Notes on a nanobody against UPF0235 protein DCL60_01710

The nanobody studied here covers a mixed surface on its target, UPF0235 protein DCL60_01710 from Armatimonadota bacterium. Part of that surface is greasy strand, part is a helix carrying basic and aromatic side chains, and exposed lysines sit along the strands. The binder needs both hydrophobic contacts and well-placed polar or charged groups. Structures and outcomes alike are likely but unverified predictions from a structural model; nothing was measured.

Target sequence: MVVSGMSDSVKLKVRVNPRSSVNRVTGWQGGTLSVKLTAPPVEGAANKACIEFLAKVLGVKKSQLVLLSGTTSREKIFQVDGLSHEELRRRINSAC

Starting nanobody sequence: QVQLVESGGGLVQAGGSLRLSCAASGNVFKDKLVGWYRQTPGSQRELVATIFDSNANYAGNTNYVDSVKGRFTISGDNAKNTVYLQMSSLKPEDTAVYYCNLGSVVPPNDDYYDYWGQGTQVTVSS

Folding the sequences together gives this model.
């Protein structure tokens, strides 16, 4: 039985800057990860592009990312399955 | 330490309604992401709905999975330290244990938390 409350998923807050020349992690700004995306600021396109980019950066499948908040906002919160918060932090810092 | 207590579950006929409550042991929901999840035996818990800042205006800070959109409404009342899930047009496939979650976002610092309630059973008969 899986114990409720285990650290097998983590929440990541992201601020998206769309219409950029490149997809890139630009760094942490407080508790928020700043990213640039080339996708236009259209809700579906920006969300899809963010999931695809984060999956690549984190080395996880797109199915391991769930948008929890910010469907129409540049500030989004994702659930990331299959990583501890330390491993998530480590993988993001490697991409900066 | 935060304690979360879900309530309001029960047996209901298809097409019916229930309102779930998630009461906290303190003023812990302001500026936090609160989620409702559900789980059937043998499956992983699945997301149902989220609210960021439980007094937020309804259009900006809620999110729903497609299977419940238009039928379920998440809301909050910080004065009562409570988040609600109003469920309507219930279907047999909504039968599950419903859990409330409050978890930290990576990182404000090294303090990690992930609080879950005990769950409340919802059973929708056909």
């Amino acid at each position: 039985m899986v114990v409720s409350g285990m650290s097998d998923s983590v929440k990541l807050k992201v601020r998206v800057n769309p219409r950029s020349s490149v997809n890139r992690v630009t760094g942490w700004q407080g508790g928020t990860l700043s990213v640039k995306l080339t996708a236009p600021p259209v809700e579906g396109a920006a969300n899809k592009a963010c999931i695809e980019f984060l999956a690549k950066v984190l080395g996880v499948k797109k199915s391991q990312l769930v948008l929890l908040s910010g469907t129409t906002s540049r500030e989004k919160i994702f659930q990331v399955d299959g990583l501890s918060h330390e491993e998530l932090r480590r993988r993001i810092n490697s991409a900066c | 330490q935060v304690q979360l207590v879900e309530s309001g579950g029960g047996l209901v006929q298809a097409g019916g309604s229930l309102r779930l409550s998630c009461a906290a042991s303190g003023n812990v929901f302001k500026d936090k992401l609160v989620g409702w999840y559900r789980q059937t035996p043998g499956s992983q818990r699945e997301l149902v709905a989220t609210i960021f800042d439980s007094n937020a205006n309804y259009a900006g800070n809620t999110n729903y999975v497609d299977s419940v959109k238009g039928r379920f409404t998440i809301s909050g009342d910080n004065a009562k330290n409570t988040v609600y899930l109003q469920m309507s047009s219930l279907k047999p496939e909504d039968t599950a244990v419903y859990y409330c979650n409050l978890g930290s976002v990576v990182p404000p610092n090294d303090d990690y938390y992930d609080y879950w309630g005990q769950g409340t059973q919802v059973t929708v008969s056909s």

Numbering is sequential along each chain. On the target, the strands present Val10, Lys11, Leu12, Lys13, Leu68 and Ile77, the helix presents His85, Leu88 and Arg89, and Trp28 and Gly31 lie nearby. In the starting nanobody, Leu33 of CDR1 rested on Lys11, Leu68 and Ile77. In CDR3, Val105 lay against Lys11 and Lys13, while Val106 touched Val10, His85 and Leu88 and paired backbone to backbone with Lys11. Asp110 formed a salt bridge with Arg89 but sat near the like charge of Glu86.

The first mutant was Y112P, in CDR3. It was predicted to bind worse than the start, which remained the running best. Tyr112 had lain against the target's His85, and Pro112 still did. Elsewhere, Val106 lost Leu88 and the backbone of Asn109 lost its hydrogen bond to Arg89; Asp110 also moved away from Glu86. The lost neighboring contacts are a plausible reason for the fall.

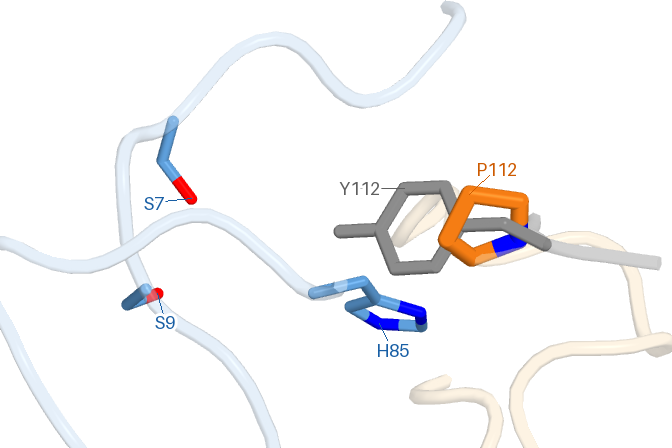
Close-up of Y112P, with the old side chain in gray, the new one in orange and the target's Ser7, Ser9 and His85 in blue. The close-ups each come from a single predicted structure, whose polar contacts are dashed; the text goes by what most predictions agree on, which may be fewer bonds.

Next came P107T, also in CDR3. Predicted affinity rose, and Thr107 was carried forward. Pro107 had made only marginal contact with the target's Arg89. Thr107 rested on Gly31 and formed a backbone hydrogen bond to Arg89, while neighboring Pro108 reached Trp28. Asn63 lost its hydrogen bond to Thr71, but the new CDR3 contacts probably outweighed that.

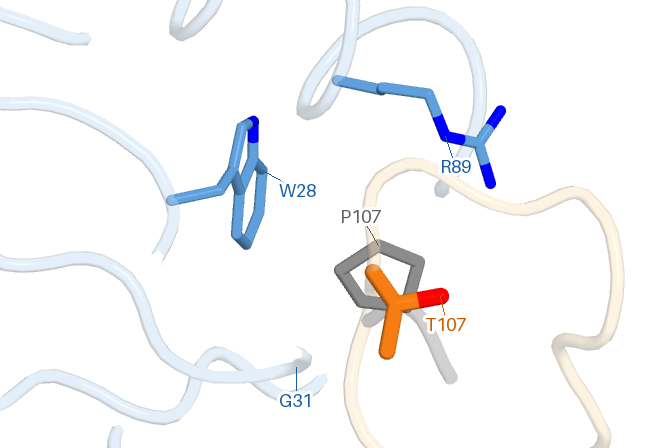
Close-up of P107T with the target's Trp28, Gly31 and Arg89.

V105G/Y112E changed two CDR3 positions together. Computed binding went down sharply, so the running best stood. There, Val105 had covered the target's Lys11, Leu12 and Lys13, and Tyr112 had touched Val10 and His85. The model settled on no reliable placement for either replacement. Losing two sizable uncharged side chains probably hurt, but the pair cannot show which swap mattered more.

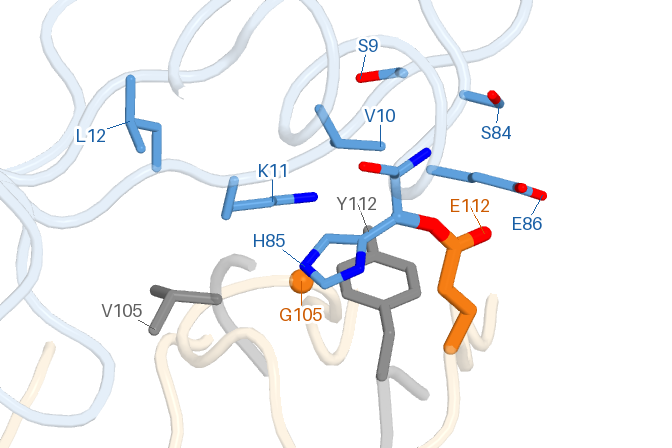
Close-up of V105G/Y112E with the target's Ser9, Val10, Lys11, Leu12, Ser84, His85 and Glu86.

The D110R/Y112P mutant was expected to be a stronger binder, and both swaps were kept. Asp110 had held a salt bridge with the target's Arg89; Arg110 instead made a backbone hydrogen bond to it. Pro112 kept His85 but gave up Val10. Asn63 regained Thr71, Val106 gained Leu12, and Val105 exchanged Leu12 for Ile77. Y112P had done worse alone in the earlier background, so its effect seems to depend on context. The contacts do not fully explain the gain, especially with arginine placed near arginine.

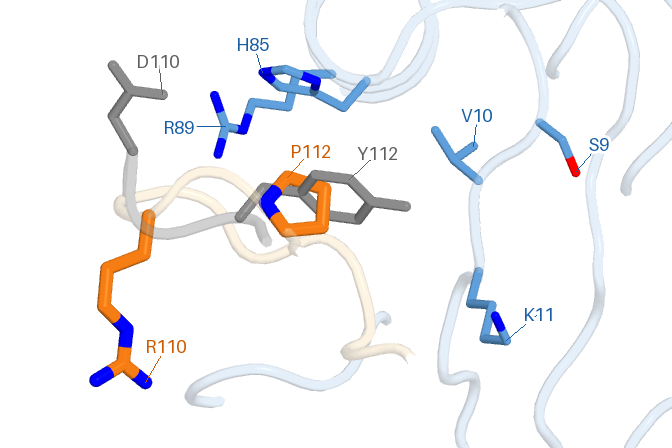
Close-up of D110R/Y112P with the target's Ser9, Val10, Lys11, His85 and Arg89.

V105F was then made on its own. It was predicted to destabilize the complex badly and was not kept. Phe105 touched the same target residues as Val105: Lys11, Lys13 and Ile77. The losses lay elsewhere, with Leu33 and Leu47 leaving Leu68 and the Asn63 side chain losing its hydrogen bond to the backbone of Leu67. The bulkier ring may have fitted poorly among its neighbors as they then stood.

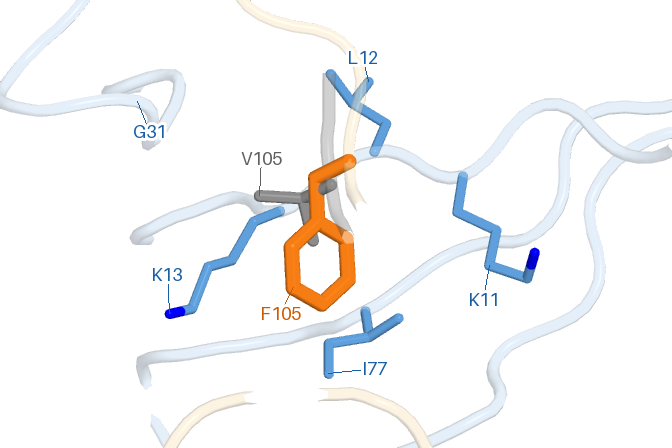
Close-up of V105F with the target's Lys11, Leu12, Lys13, Gly31 and Ile77.

In D111Q/P112N, two adjacent CDR3 residues changed. Predicted affinity fell steeply, leaving the running best in place. Asp111 had hydrogen-bonded to and rested on the target's His85 while forming a salt bridge with Arg89. Gln111 made only slight contact with either. Asn112 replaced proline's contact with a backbone hydrogen bond to His85, and Val105, Val106 and Thr107 each lost a contact. Loss of the negative charge opposite Arg89 is a likely contributor, though the swaps were not separated.

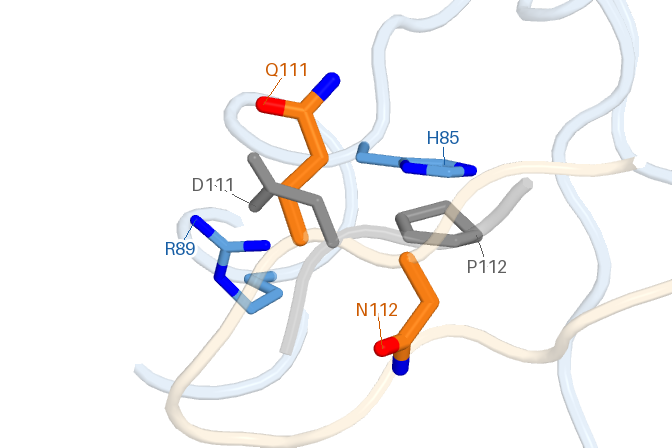
Close-up of D111Q/P112N with the target's His85 and Arg89.

The mutant G103S/T107G/D111P spread three swaps along CDR3. It was predicted to bind far worse, and none was carried forward. Ser103 gained a hydrogen bond and closer contact with the target's Lys11. Gly107 kept the backbone hydrogen bond to Arg89 but lost Gly31, while Pro111 still touched His85 without the hydrogen bond or the salt bridge to Arg89. Phe52 gained Lys13, but Tyr37, Leu47 and Asn101 lost contacts. The missing acid is again a plausible part of the cost.

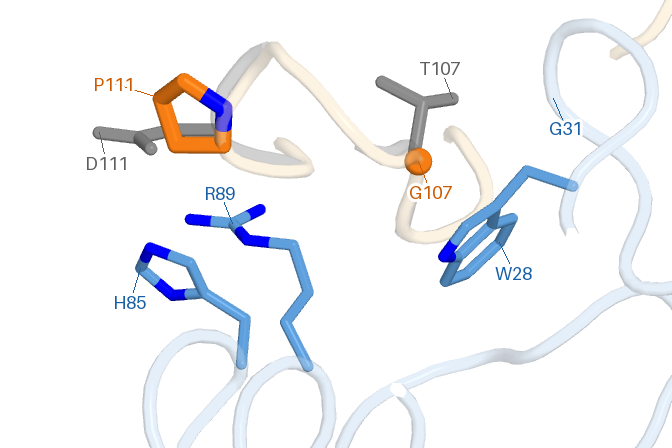
Close-up of T107G and D111P with the target's Trp28, Gly31, His85 and Arg89.

V105G, tried alone this time, sent computed binding down by a large margin, and Val105 stayed. Gly105 made only faint contact with the target's Lys11, abandoning Lys13 and Ile77. Val106 gained Val10 but lost Leu12 and Arg89, and Asp111 lost its salt bridge with Arg89. Because glycine has no side chain to cover this strand surface, the loss of hydrophobic bulk is a reasonable explanation.

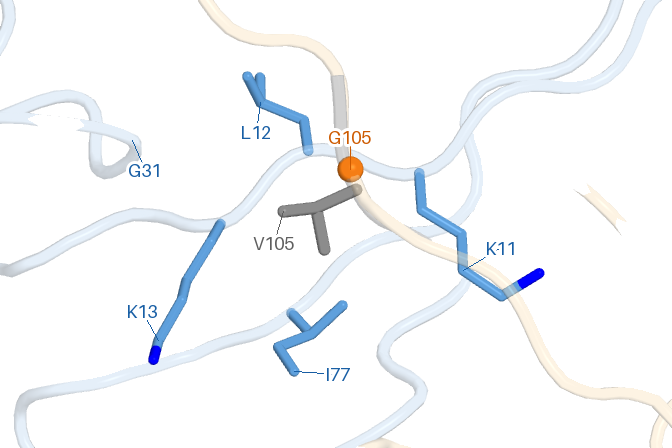
Close-up of V105G with the target's Lys11, Leu12, Lys13, Gly31 and Ile77.

G103A/D111G was expected to be a much weaker binder, so the running best did not change. Ala103 rested on the target's Lys11, which Gly103 had only grazed. Gly111, however, gave up the hydrogen bond to His85 and the salt bridge to Arg89. Phe52 gained Lys13 and Pro112 gained Val10, while Tyr37, Asn101 and Val106 lost contacts with Gln79, Lys11 and His85 respectively. Removing the acidic side chain probably contributed.

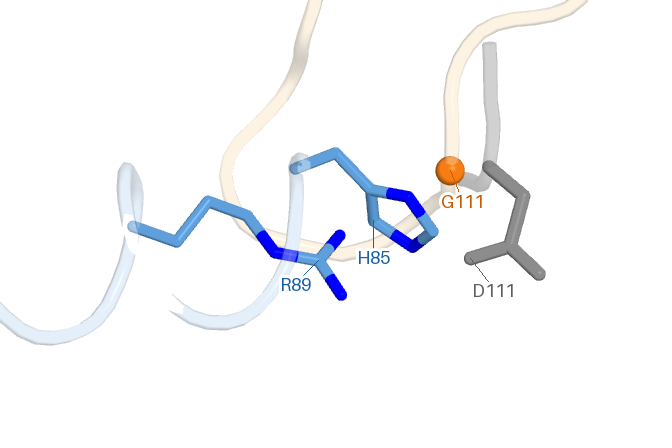
Close-up of D111G with the target's His85 and Arg89.

F52T/V106I/R110Y/D111F altered CDR2 and CDR3 together. The combination was predicted to destabilize the complex strongly and was set aside. Thr52, like Phe52, had only slight contact with the target's Ser69. Ile106 kept the Lys11 backbone pairing and gained Val10 but lost Arg89. Tyr110 made no lasting contact, and Phe111 touched His85 without the aspartate's polar bonds. Pro108 gained a backbone hydrogen bond to Arg89. An uncharged ring cannot replace the salt bridge, which may explain part of the drop.

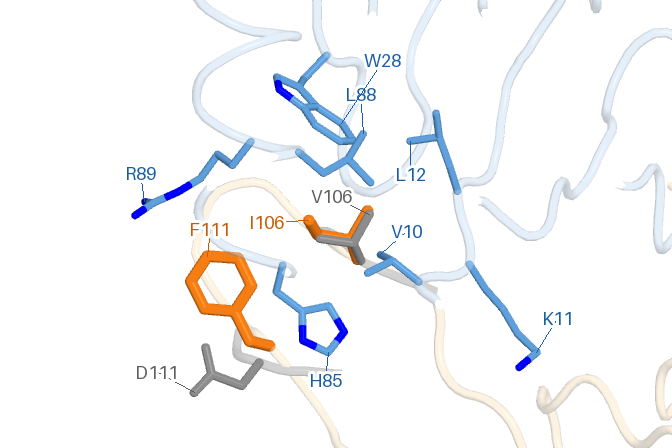
Close-up of V106I and D111F with the target's Val10, Lys11, Leu12, Trp28, His85, Leu88 and Arg89.

For D111S/D114H, predicted affinity dropped a long way and both aspartates were retained. Ser111 preserved the hydrogen bond and contact with the target's His85 but not the salt bridge to Arg89. His114 replaced a salt bridge with Lys11 by a hydrogen bond and direct contact, and its side chain also bonded to the backbone of Ser9. The new hydrogen bonds apparently did not compensate for losing acids opposite two basic residues.

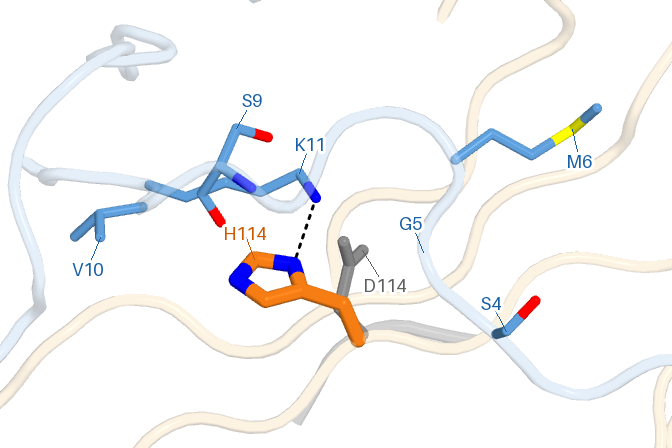
Close-up of D114H with the target's Ser4, Gly5, Met6, Ser9, Val10 and Lys11.

N109M/P112L was also predicted to bind much worse, and the running best held. Asn109 had only grazed the target's Arg89; Met109 made no steady contact. Leu112 weakened proline's contact with His85. Val105, Val106 and Thr107 lost Ile77, Leu12 and Gly31 respectively. These losses fit the result, but the contribution of each swap remains unknown.

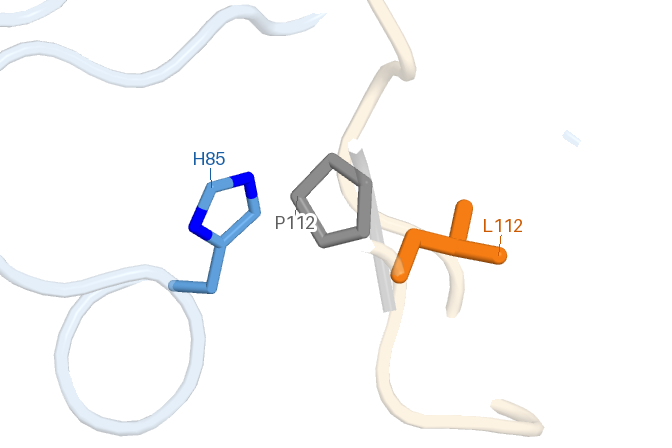
Close-up of P112L with the target's His85.

S54A/G103S/V105F combined one CDR2 swap with two in CDR3. Computed binding went up, and all three were carried forward. Residue 54 touched nothing on the target before or after. Ser103 gained a hydrogen bond and firmer contact with Lys11, while Phe105 covered Lys11, Lys13 and Ile77 as valine had. Phe52 gained Lys13, though Tyr37, Asn63 and Asn101 each lost a hydrogen bond. V105F alone had been strongly unfavorable, so its companions may have made the larger ring tolerable; which one mattered is unresolved.

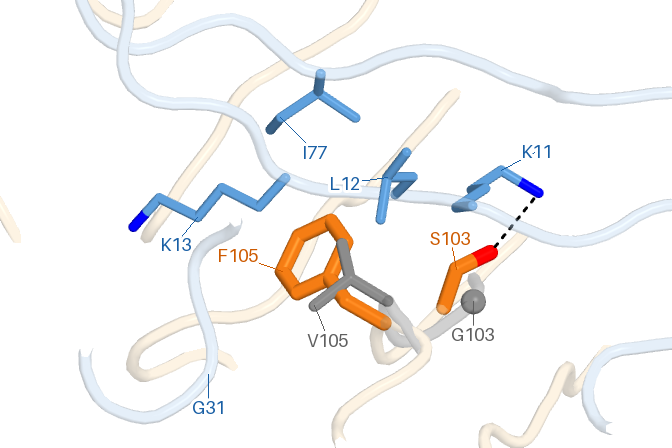
Close-up of G103S/V105F with the target's Lys11, Leu12, Lys13, Gly31 and Ile77.

S103Y/F105E/P112V followed, and it was expected to be a far weaker binder. The running best kept Ser103, Phe105 and Pro112, which had contacted the target's Lys11, the Lys11/Lys13/Ile77 patch and His85. None of the replacements had a dependable modelled position. A charged glutamate is a poor match for Ile77, which may have contributed, but the three effects cannot be separated.

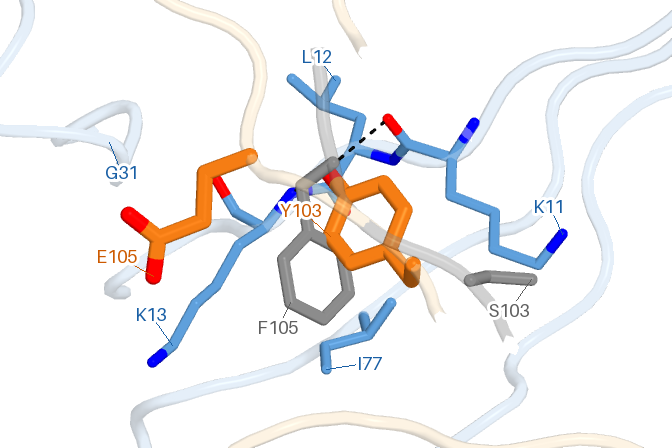
Close-up of S103Y/F105E with the target's Lys11, Leu12, Lys13, Gly31 and Ile77.

With S104A/V106T, the mutant was predicted to bind worse, and neither swap was kept. Ala104 remained a marginal contact. Thr106 kept the backbone pairing with the target's Lys11 and added side-chain hydrogen bonds to that backbone and to His85, but it left Leu12. The whole binder shifted: Tyr37 and Gly60 gained hydrogen bonds, while Leu33 and Leu47 lost hydrophobic contacts. The polar threonine probably suited this greasy site less well than valine.

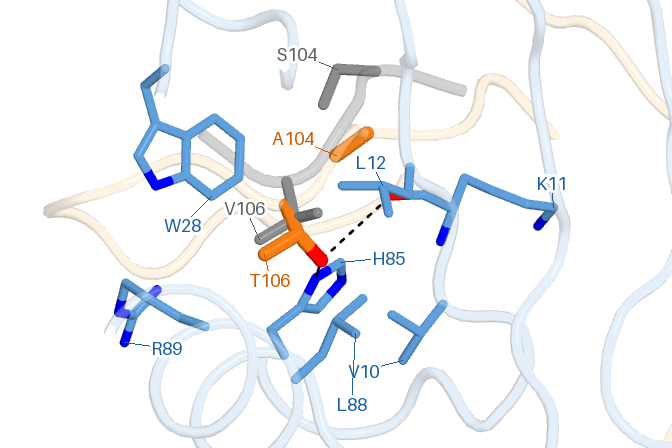
Close-up of S104A/V106T with the target's Val10, Lys11, Leu12, Trp28, His85, Leu88 and Arg89.

N101D/P108S produced a large predicted loss of affinity and went no further. Asp101 lost the slight contact Asn101 had made with the target's Lys11. Ser108 stayed on Trp28, but its backbone hydrogen bond moved from Arg89 to Asn93. The binder shifted again; Tyr37 and Gly60 formed new hydrogen bonds, while Leu33 left Leu68 and Ile77 and Leu47 left Leu68. That lost hydrophobic contact may account for some of the fall.

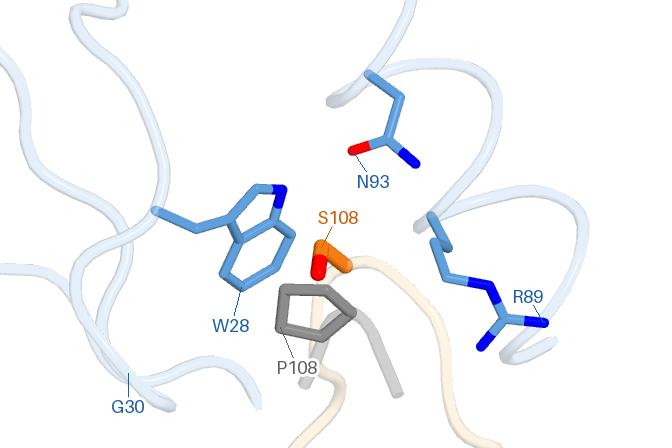
Close-up of P108S with the target's Trp28, Gly30, Arg89 and Asn93.

K30S/F52Y/V106L/D114E touched all three CDRs. It was predicted to stabilize the complex, and the four swaps entered the running best. Residue 30 had no steady contact either way. Tyr52 kept the target's Lys13 and Ile77 and added a hydrogen bond to Lys13. Leu106 retained its earlier contacts and gained Trp28 and Arg89, while Glu114 preserved the salt bridge with Lys11. Asp31 also gained a salt bridge with Lys13. The added polar and hydrophobic contacts fit the improvement, but no single swap can claim it.

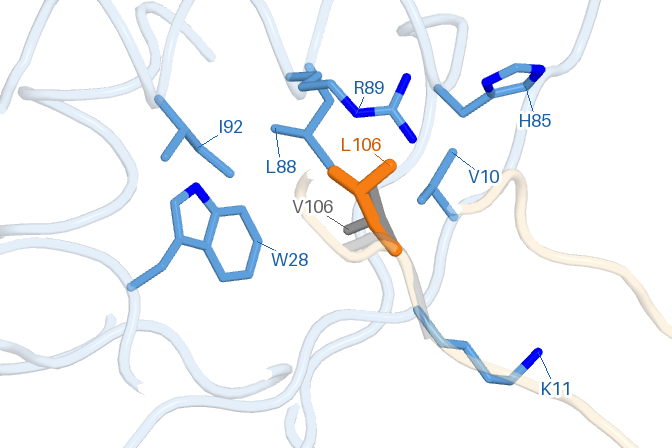
Close-up of V106L with the target's Val10, Lys11, Trp28, His85, Leu88, Arg89 and Ile92.

D31Y/L33Y/L106V was predicted to bind far worse, leaving the running best untouched. Tyr31 lost the salt bridge with the target's Lys13. Tyr33 kept Lys11 and Leu68 but lost Ile77, and Val106 lost Trp28 and Arg89. The binder shifted, and Asn63 lost Thr71. Losing both an acid and hydrophobic reach is a plausible reason, though the shares are unknown.

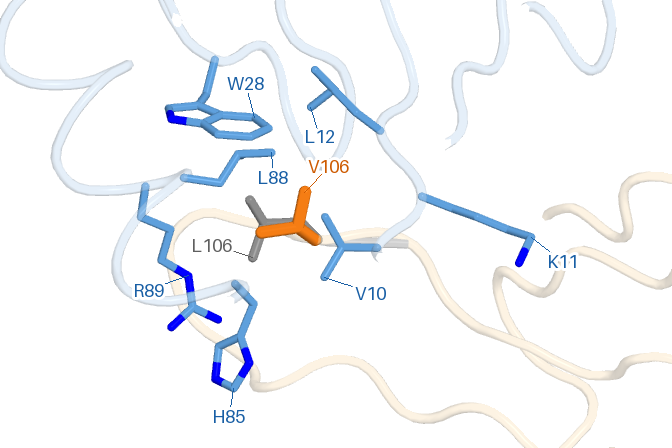
Close-up of L106V with the target's Val10, Lys11, Leu12, Trp28, His85, Leu88 and Arg89.

The overall best was therefore the K30S/F52Y/V106L/D114E mutant, with the earlier accepted swaps beneath it. It was predicted to bind far better than the starting design.

Final nanobody sequence: QVQLVESGGGLVQAGGSLRLSCAASGNVFSDKLVGWYRQTPGSQRELVATIYDANANYAGNTNYVDSVKGRFTISGDNAKNTVYLQMSSLKPEDTAVYYCNLSSFLTPNRDPYEYWGQGTQVTVSS

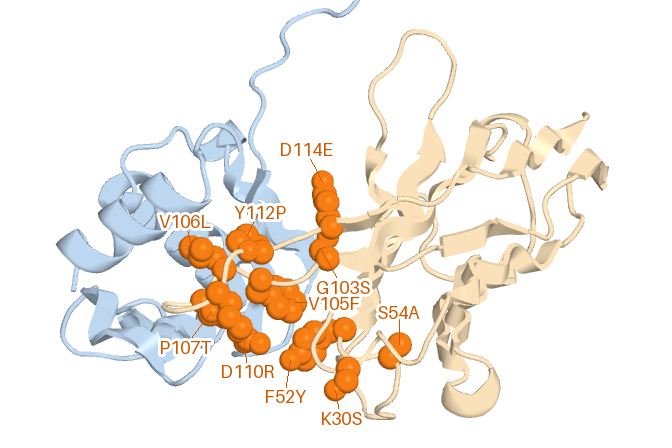
The whole final complex, with the target in pale blue, the binder in pale orange and the side chains that differ from the start shown as orange spheres.

Taken together, the predictions favor a binder that covers the target's strands with hydrophobic side chains and meets its basic residues with acids. At binder position 105, a side chain with hydrophobic bulk is favored over glycine; phenylalanine worked only alongside other swaps. Position 106 favors a hydrophobic residue over threonine, and leucine belonged to the best combination, though it was never isolated. Leu33 and Asn63 support the strand side of the interface.

Asp111 is best kept: every set that replaced it was predicted to be far worse, although other swaps were always present. An acid at 114 suits Lys11, and Asp31 and Tyr52 suit Lys13. Thr107 is favored over proline by a direct comparison. Ser103 and Arg110 came through in successful combinations, while Pro112 depended on context. The main things to avoid are removing bulk at 105, losing the acid at 111, and assuming that a swap will behave the same way in a different background.